Mutating an antibody Fv against a DUF1652 protein

A leucine on a loop just beyond a helix, ringed in the starting model by aromatic side chains of an antibody Fv, marked this site on a DUF1652 domain-containing protein from Pseudomonadaceae. Every structure and binding outcome here was predicted, with no experimental measurement behind it.

Target sequence: MLSTLELRHIIESAFLPLECTCKAVAEDCLSITIMNNGKTQLHVANVNPSVLIDSNSINRLIADIKSELSLTETRGAQVINRNH

Starting Fv: VH: EVQLQESGPSLVKPSQTLSLTCSVTGDSIELIAWSWIRKFPGNKLEYMGYINFDDETYYHPSLKSRISITRDTSKNQYYLQLNSVTTEDTATYYCARYPFEYWGQGTSVTVSS VL: DIVLTQSPATLSVTPGDSVSLSCRASQSVSDRLHWYQQKSHESPRLLIKYTSELESGIPSRFSGSGSGTDFTLSINSVETEDFGMYFCQQNRIAPFTFGGGTKLEIK

The two are predicted to dock like this:
């Protein structure tokens, strides 16, 4: 099982070279902030780390976030919430 | 415990290719970014680049024309290839896991005729 | 590239002294500034991450402060095992960069 710190580092590295900050917030949730040129481009709230149990679940989350990130190219900066 | 170990030649002639291997134990290289960093004589550290879990790479702009970082997940190893070396590439080479909490022991490489 | 300027280049102290090491960034790195110690013939060792977070296993005499462009590593009551090189490193904007280092040596 990956620790919360290991999950944070994996998620942050997935968006290199963009600045990505993954922080533990409010009782067992993660928030993910992706910056471009010093400005927030995407913020993902309420990510539940307990469902991120293996490489497949982590890669699916990353793919979903990358899809949302590409949409910000046309829609502007976004905040999304991943209520579970 | 995560451990990284560099291996490769300690002496390379100018104009040749420097090839190094990082062997990782205690962690899988299938996830996260894995980096090469070097320290020149005089204690100057240079970040060279990374290979990410999806095989995307980043290279320092000054090295971009002659660096290659690859991996073999079945061996849990990743590699540095630096082409057309000069004496200015003489350094201690480190492998490191992002965000650089784990480093290899370093391998000293001299570029000399 | 973001240039990190460390000062002083060399700091000579007696065990028991308290010291501060400076790192200045050429542009803001937010809190993405980290401190490493490197002793002779060893790999860099992470001391402080994200400006002020003490890495697990690092003695509490080490602390970090600052923000944006100006950062400080403080060592309260230097011990003999603390002598060596200290580097700051930023990972906000690629290419990631290191400072030129401060040598902490016995007076």
């Amino acid at each position: 099982m990956l620790s919360t710190l290991e999950l944070r580092h994996i998620i942050e590295s997935a968006f290199l070279p963009l600045e990505c900050t993954c922080k533990a917030v409010a009782e067992d949730c993660l928030s993910i902030t992706i910056m471009n040129n010093g400005k927030t481009q995407l913020h993902v709230a309420n990510v539940n780390p307990s469902v991120l149990i293996d490489s497949n679940s982590i890669n699916r989350l990353i793919a979903d976030i990358k899809s949302e990130l590409s949409l910000t190219e046309t829609r502007g900066a976004q905040v999304i919430n991943r209520n579970h | 415990e995560v451990q990284l170990q560099e291996s490769g030649p300690s002496l390379v002639k100018p104009s040749q290719t420097l090839s190094l291997t990082c062997s990782v134990t205690g962690d899988s290289i299938e996830l996260i970014a894995w980096s090469w960093i070097r320290k020149f004589p005089g204690n100057k550290l240079e970040y060279m680049g990374y290979i990410n879990f999806d095989d995307e790479t980043y290279y320092h702009p000054s090295l971009k024309s002659r660096i290659s970082i690859t991996r073999d997940t079945s061996k849990n190893q990743y590699y540095l290839q630096l082409n057309s070396v000069t004496t200015e590439d003489t350094a201690t080479y480190y492998c490191a896991r992002y965000p650089f909490e784990y480093w290899g022991q370093g391998t000293s490489v001299t570029v000399s005729s | 590239d973001i240039v990190l300027t460390q000062s002083p280049a060399t700091l000579s102290v007696t065990p028991g002294d308290s010291v501060s090491l400076s790192c200045r960034a050429s542009q803001s790195v937010s809190d993405r500034l980290h401190w490493y110690q490197q002793k002779s013939h060893e790999s860099p060792r992470l001391l402080i991450k994200y400006t002020s977070e003490l890495e697990s296993g690092i003695p509490s005499r080490f602390s970090g402060s600052g923000s944006g462009t100006d950062f400080t590593l403080s060592i309260n009551s230097v011990e003999t095992e603390d002598f060596g090189m200290y580097f700051c490193q930023q990972n906000r904007i690629a290419p990631f960069t290191f400072g030129g280092g401060t040598k902490l040596e016995i007076k």

Residues were numbered sequentially along each chain, not by an antibody scheme. The leucine, target Leu16, lay against heavy Tyr50, heavy Tyr98 and light Phe96. The heavy chain also covered helical target residues His9, Ile10, Ser13, Ala14 and Ile62, while the light chain met a polar patch formed by target Glu12, Glu19 and Thr21. Each design was made from the best one so far, called the parent, and compared with it.

Design 1. Light p.Tyr50Phe scored below the parent. In CDR-L2, the tyrosine had formed a hydrogen bond with target Glu12. Phenylalanine kept the ring but lacked the hydroxyl, so losing that bond was a plausible cause, although the variant could not be placed reliably on the target.

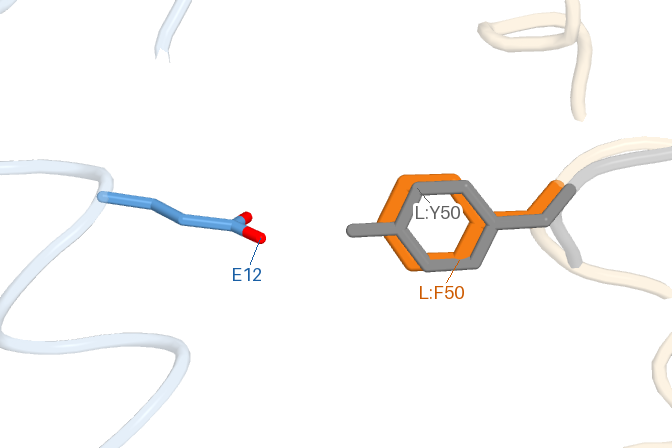
Light p.Tyr50Phe overlaid on the parent's pose, with the old side chain in gray, the new one in orange and target Glu12 in blue. Dashes in these pictures mark polar contacts in a single prediction; the discussion ignores those that don't recur across predictions.

Design 2. Light p.Tyr50Lys was predicted to impair binding. Lysine could in principle have replaced the hydrogen bond to target Glu12 with a salt bridge, but no trustworthy pose emerged. Apparently neither a positive charge nor a bare ring could stand in for this tyrosine.

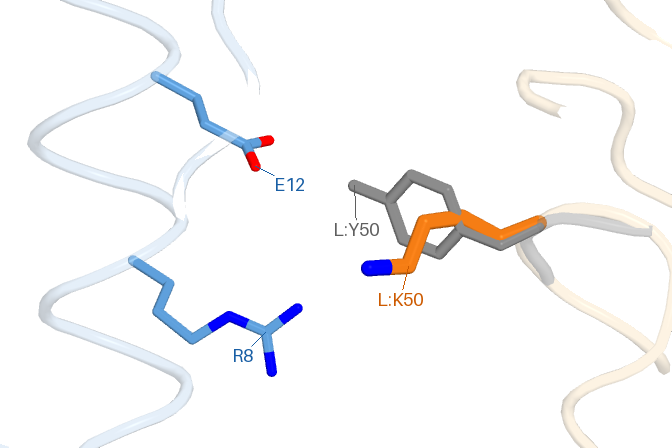
Light p.Tyr50Lys overlaid on the parent's pose, beside target Arg8 and Glu12.

Design 3. With light p.Arg92Leu, the modelled interface deteriorated. This CDR-L3 arginine had rested against target Glu19 and formed a salt bridge with it. Leucine offered the carboxylate no charged partner, a likely explanation, though the new binding geometry was uncertain.

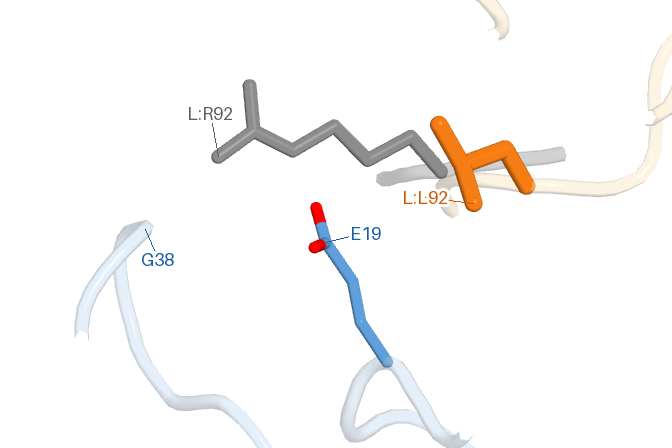
Light p.Arg92Leu with target Glu19 and Gly38.

Design 4. Heavy p.Asn52Thr scored below the parent. The CDR-H2 asparagine had made a hydrogen bond to the backbone of target Ser13. Threonine, polar too but shorter and branched, may have lacked the reach or shape for this spot; the model was too uncertain to tell.

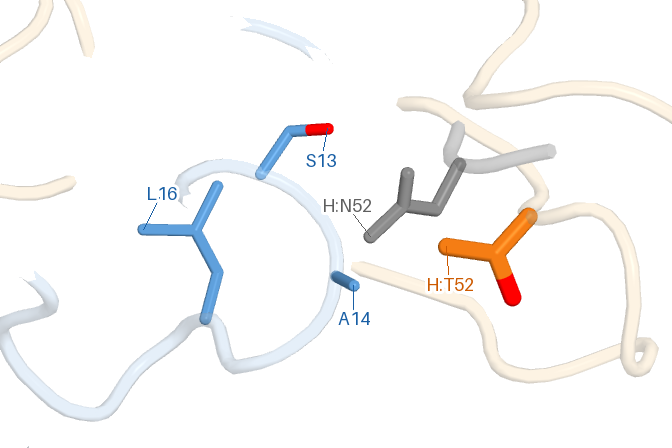
Heavy p.Asn52Thr with target Ser13, Ala14 and Leu16.

Design 5. Heavy p.Asp54Asn was predicted to improve binding greatly, and this design became the parent. The CDR-H2 residue traded a salt bridge with target Lys66 for a hydrogen bond to target Asn59. Elsewhere, heavy Tyr50 switched its hydrogen bond from the backbone of target Leu16 to that of Ser13, and heavy Ile32 settled against target Glu6, which also came near the like-charged heavy Asp27. Heavy Tyr98 left target Leu16, and light Arg32 lost its bond to the backbone of target Cys20. The neutral amide may have allowed a better overall fit, worth more than the salt bridge.

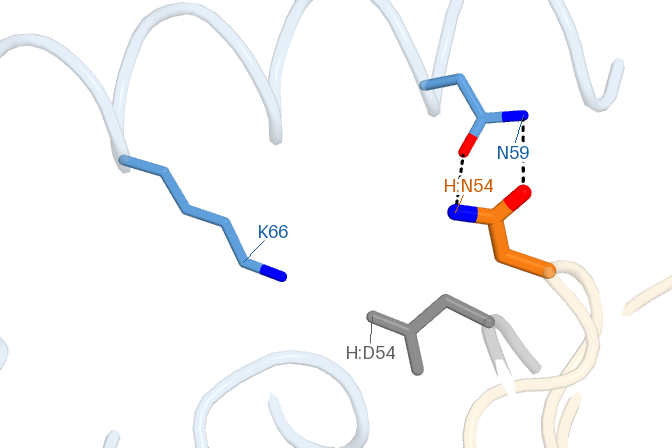
Heavy p.Asp54Asn with target Asn59 and Lys66.

Design 6. Heavy p.Tyr98Gln scored far below the parent. The CDR-H3 ring had lain across target His9 and Ser13. A flexible glutamine probably could not supply the same broad surface against the helix, though no dependable pose was available to confirm this.

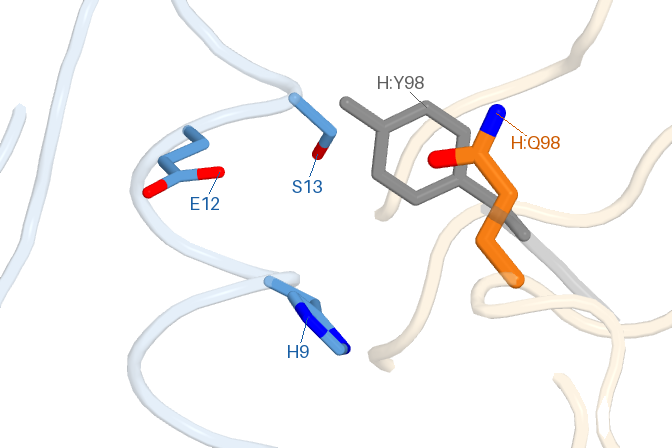
Heavy p.Tyr98Gln overlaid on the parent's pose, near target His9, Glu12 and Ser13.

Design 7. After heavy p.Arg97Trp, the modelled interface deteriorated sharply. The arginine in CDR-H3 had formed a salt bridge with target Glu6, whereas the variant found no convincing placement. Either the lost charge or the effect of a bulky indole on the loop could have been responsible.

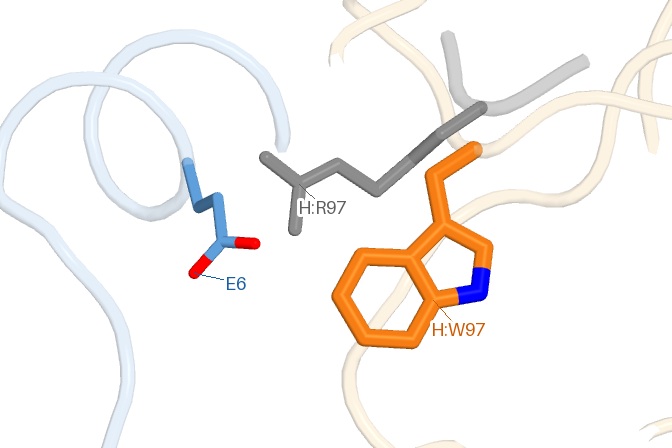
Heavy p.Arg97Trp with target Glu6.

Design 8. Heavy p.Trp34His scored above the parent and was carried forward. Neither residue at this CDR-H1 position touched the target consistently, but nearby heavy Leu31 gained packing against target Ile10. The benefit was presumably indirect, with the smaller ring letting the loop settle differently.

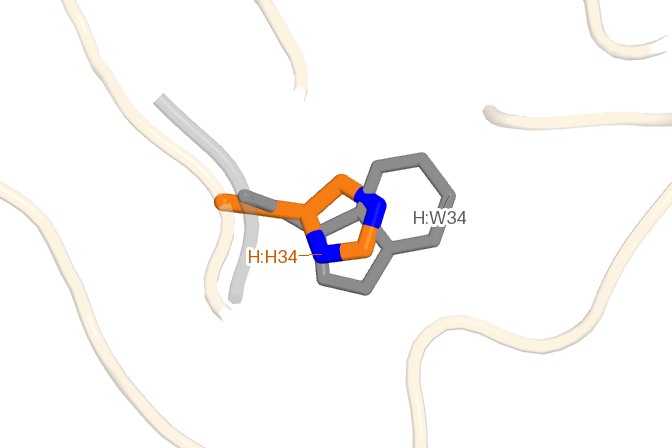
Heavy p.Trp34His, with no target residue close enough to be drawn.

Design 9. Heavy p.Phe53His/light p.Asn91Phe/light p.Ala94Val was predicted to improve binding, and all three mutations passed into the parent. In CDR-H2, phenylalanine had contacted target Ile10, Ala14, Ile58, Asn59 and Ile62, of which histidine kept only Ala14. In CDR-L3, position 91 made no lasting contact before or after, and Val94 lay against target Pro17 where alanine had met Leu16. The pose shifted: heavy Ile32 moved from target Glu6 to His9, heavy Leu31 left target Leu2, the backbone of heavy Ala33 bonded to target Ser13, and heavy Tyr50 returned to the backbone of target Leu16. This reseating may have brought the gain, but no single mutation could be credited.

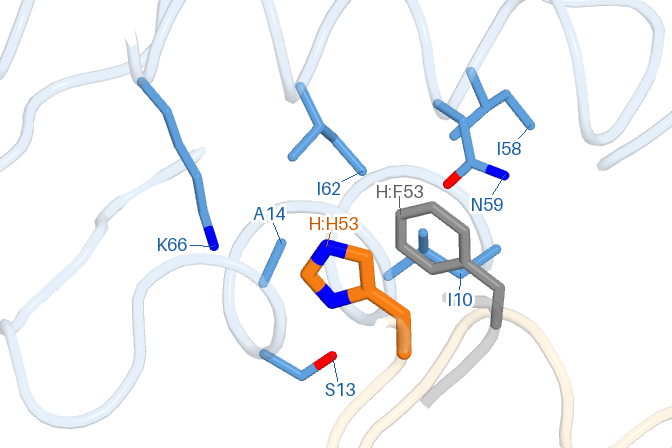
Heavy p.Phe53His among target residues including Ile10, Ala14, Ile58, Asn59 and Ile62.

Design 10. Heavy p.Ile32Phe/heavy p.Tyr98His/light p.Arg32Lys scored far below the parent. Heavy Phe32 kept target Ile10 but lost His9, and heavy His98 kept target Ser13 and Leu16 but lost His9 and Glu12. In CDR-L1, Lys32 still bonded to the backbone of target Cys20 and now touched Glu19, but lacked arginine's salt bridge with Glu12 and hydrogen bond to Thr21. Several neighbouring contacts also disappeared. A looser hold on target His9 and Glu12 was a plausible cause, with each mutation's share unknown.

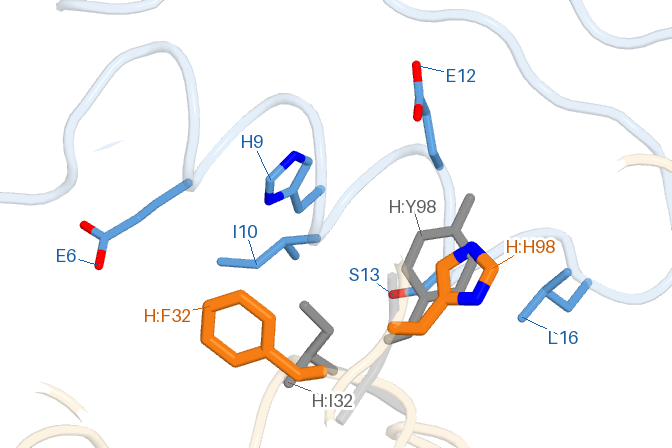
Heavy p.Ile32Phe/heavy p.Tyr98His near target His9, Ile10, Glu12, Ser13 and Leu16.

Design 11. Heavy p.Glu56Thr left predicted binding about the same and was not kept. The CDR-H2 glutamate had only grazed target Lys66, and threonine made no persistent contact. Heavy Asn52 gained a hydrogen bond to target Ser13, while light Tyr50 lost its packing against target Glu12. Position 56 appeared peripheral.

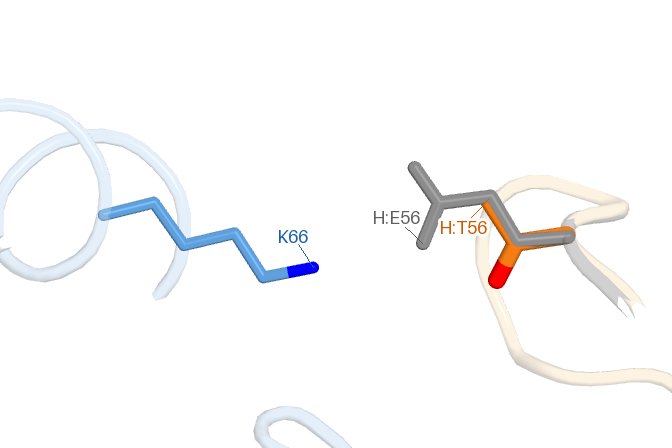
Heavy p.Glu56Thr with target Lys66.

Design 12. With heavy p.Tyr50Ile, the modelled interface deteriorated. The CDR-H2 tyrosine had pressed against target Leu16 and hydrogen-bonded to its backbone, whereas isoleucine hardly reached it. Heavy Tyr58 took over those roles and heavy Glu30 bonded to target Ser55, but these replacements evidently fell short.

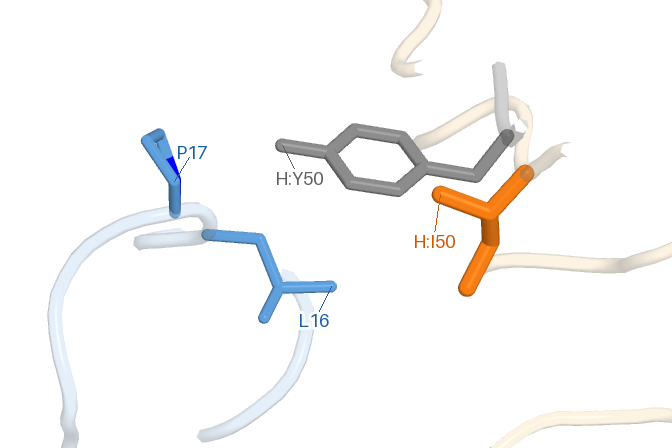
Heavy p.Tyr50Ile with target Leu16 and Pro17.

Design 13. Heavy p.Ala33Thr/heavy p.Pro99Glu/light p.Tyr50Ser was predicted to impair binding severely. Heavy Thr33 touched target Ser13 without alanine's backbone hydrogen bond, and heavy Glu99 replaced proline's packing against target His9 with a hydrogen bond. Light Ser50 gave up tyrosine's contacts with target Arg8 and Glu12. Gains elsewhere, including a salt bridge from heavy Glu56 to target Lys66, did not compensate. Losing the tyrosine probably contributed, as in designs 1 and 2, and removing proline may also have loosened CDR-H3.

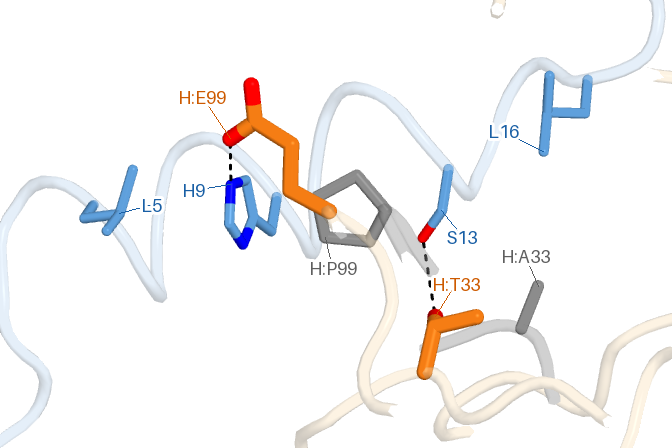
Heavy p.Ala33Thr/heavy p.Pro99Glu with target Leu5, His9, Ser13 and Leu16.

Design 14. Light p.Val94Tyr scored far below the parent. Valine had sat against target Pro17, which the much larger tyrosine merely brushed. Heavy Tyr50 also lost its bond to the backbone of target Leu16, and light Tyr50 its packing against target Glu12. The ring was probably too bulky to fit beside the target's loop.

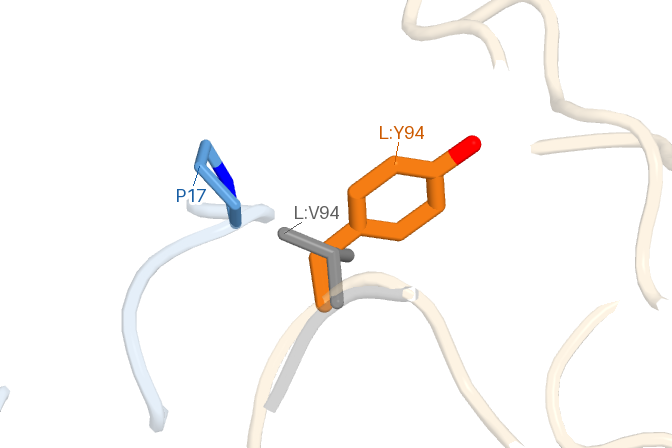
Light p.Val94Tyr with target Pro17.

Design 15. Heavy p.Tyr50Met/heavy p.Glu56Tyr/light p.Tyr50Val was predicted to impair binding. Heavy Met50 still packed against target Leu16 but made no bond to its backbone. Heavy Tyr56 exchanged a marginal contact with target Lys66 for packing against Pro17, and light Val50 lost hold of target Arg8 and Glu12. The links from light Ser30 to target Glu19 and light Glu53 to target Arg8 also vanished. The two removed tyrosines were likely contributors, since replacing either alone had been costly.

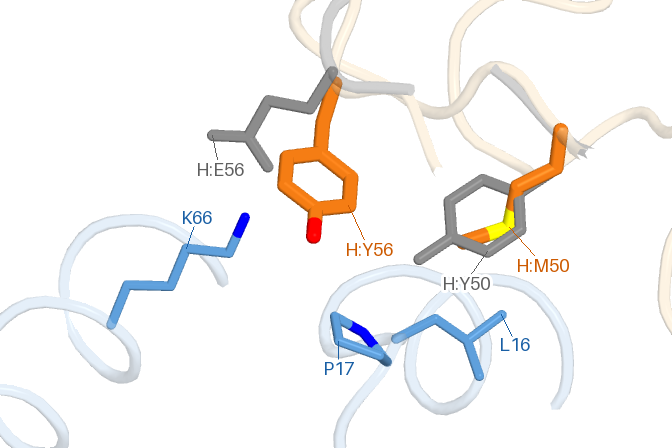
Heavy p.Tyr50Met/heavy p.Glu56Tyr with target Leu16, Pro17 and Lys66.

Design 16. Heavy p.Leu31Pro/light p.Arg32Tyr/light p.Glu53Asp scored about level with the parent, which stayed in place. Heavy Pro31 kept target Ile10 but lost Ser55 and Ile58, and the shorter light Asp53 lost the salt bridge with target Arg8. Light Tyr32 replaced arginine's links to target Glu12, Cys20 and Thr21 with hydrogen bonds to Arg8 and Glu12 and packing against Glu12. Light Tyr50 released target Glu12, while light Arg92 picked up the backbone of target Cys20. Such handovers between neighbours may have balanced the losses.

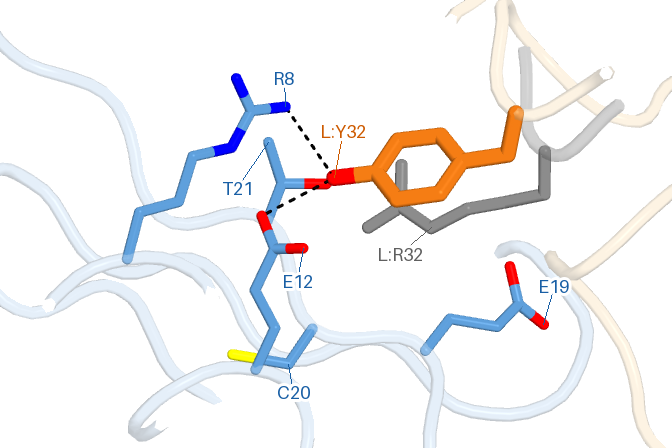
Light p.Arg32Tyr with target Arg8, Glu12, Glu19, Cys20 and Thr21.

Design 17. Light p.Glu53Val made little difference to predicted binding and was not carried forward. The salt bridge from CDR-L2 to target Arg8 disappeared, and valine found no stable partner. Contacts elsewhere changed as in design 11. The bridge seemed to contribute little, as often happens when an ion pair must compete with water.

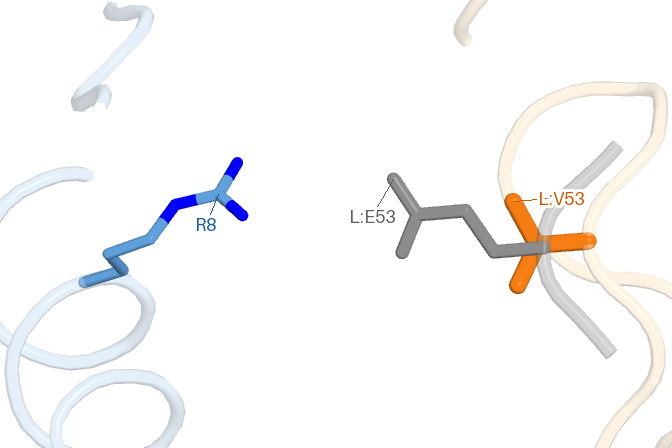
Light p.Glu53Val with target Arg8.

Design 18. Heavy p.Ile32Tyr scored about the same as the parent, which was retained. In CDR-H1, tyrosine kept the contact with target Ile10 but not His9. Heavy Tyr98 also left target His9, and the hydrogen bonds from heavy Ala33 to target Ser13 and heavy Tyr50 to target Leu16 were lost. The contacts did not explain why these losses cost so little.

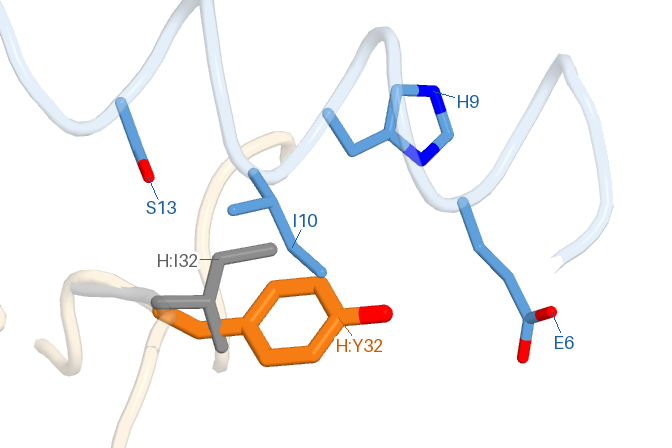
Heavy p.Ile32Tyr with target Glu6, His9, Ile10 and Ser13.

The best overall was design 9, carrying heavy p.Trp34His/p.Phe53His/p.Asp54Asn and light p.Asn91Phe/p.Ala94Val. It scored far above the starting Fv, and its interface was predicted with confidence.

Final Fv: VH: EVQLQESGPSLVKPSQTLSLTCSVTGDSIELIAHSWIRKFPGNKLEYMGYINHNDETYYHPSLKSRISITRDTSKNQYYLQLNSVTTEDTATYYCARYPFEYWGQGTSVTVSS VL: DIVLTQSPATLSVTPGDSVSLSCRASQSVSDRLHWYQQKSHESPRLLIKYTSELESGIPSRFSGSGSGTDFTLSINSVETEDFGMYFCQQFRIVPFTFGGGTKLEIK

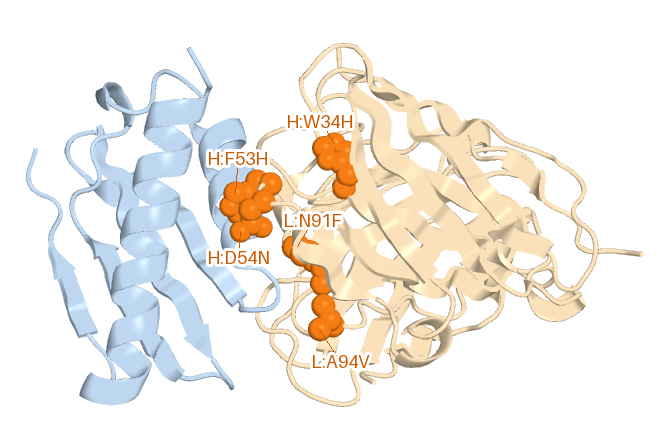
The whole final complex, with the target in pale blue, the Fv in pale orange and the side chains that differ from the start as orange spheres.

Against the target's helix, the predictions favored broad packing surfaces. Heavy Tyr98 spanned target His9, Glu12, Ser13 and Leu16, heavy Pro99 met target His9, and nonpolar heavy Leu31 and Ile32 covered target Ile10. At the adjoining loop, they favored tyrosine at heavy 50 against target Leu16 and a compact residue such as valine at light 94 against target Pro17. The acidic patch was best served by hydrogen-bond donors and positive charge, with light Tyr50 and Arg32 at target Glu12 and light Arg92 at target Glu19. Neutral asparagine was preferred to aspartate at heavy 54, and histidine to tryptophan at heavy 34, away from direct contact.

The predictions disfavored replacing heavy Tyr50, heavy Tyr98 or light Tyr50, swapping heavy Arg97 or light Arg92 for a hydrophobic residue, shortening heavy Asn52 to threonine, and putting a large ring at light 94. Heavy 32, heavy 56 and light 53 each tolerated a substitution without gain. Salt bridges had to be judged individually: the arginines that met the target's glutamates appeared worth keeping, whereas the acidic partners of target Arg8 and Lys66 appeared dispensable.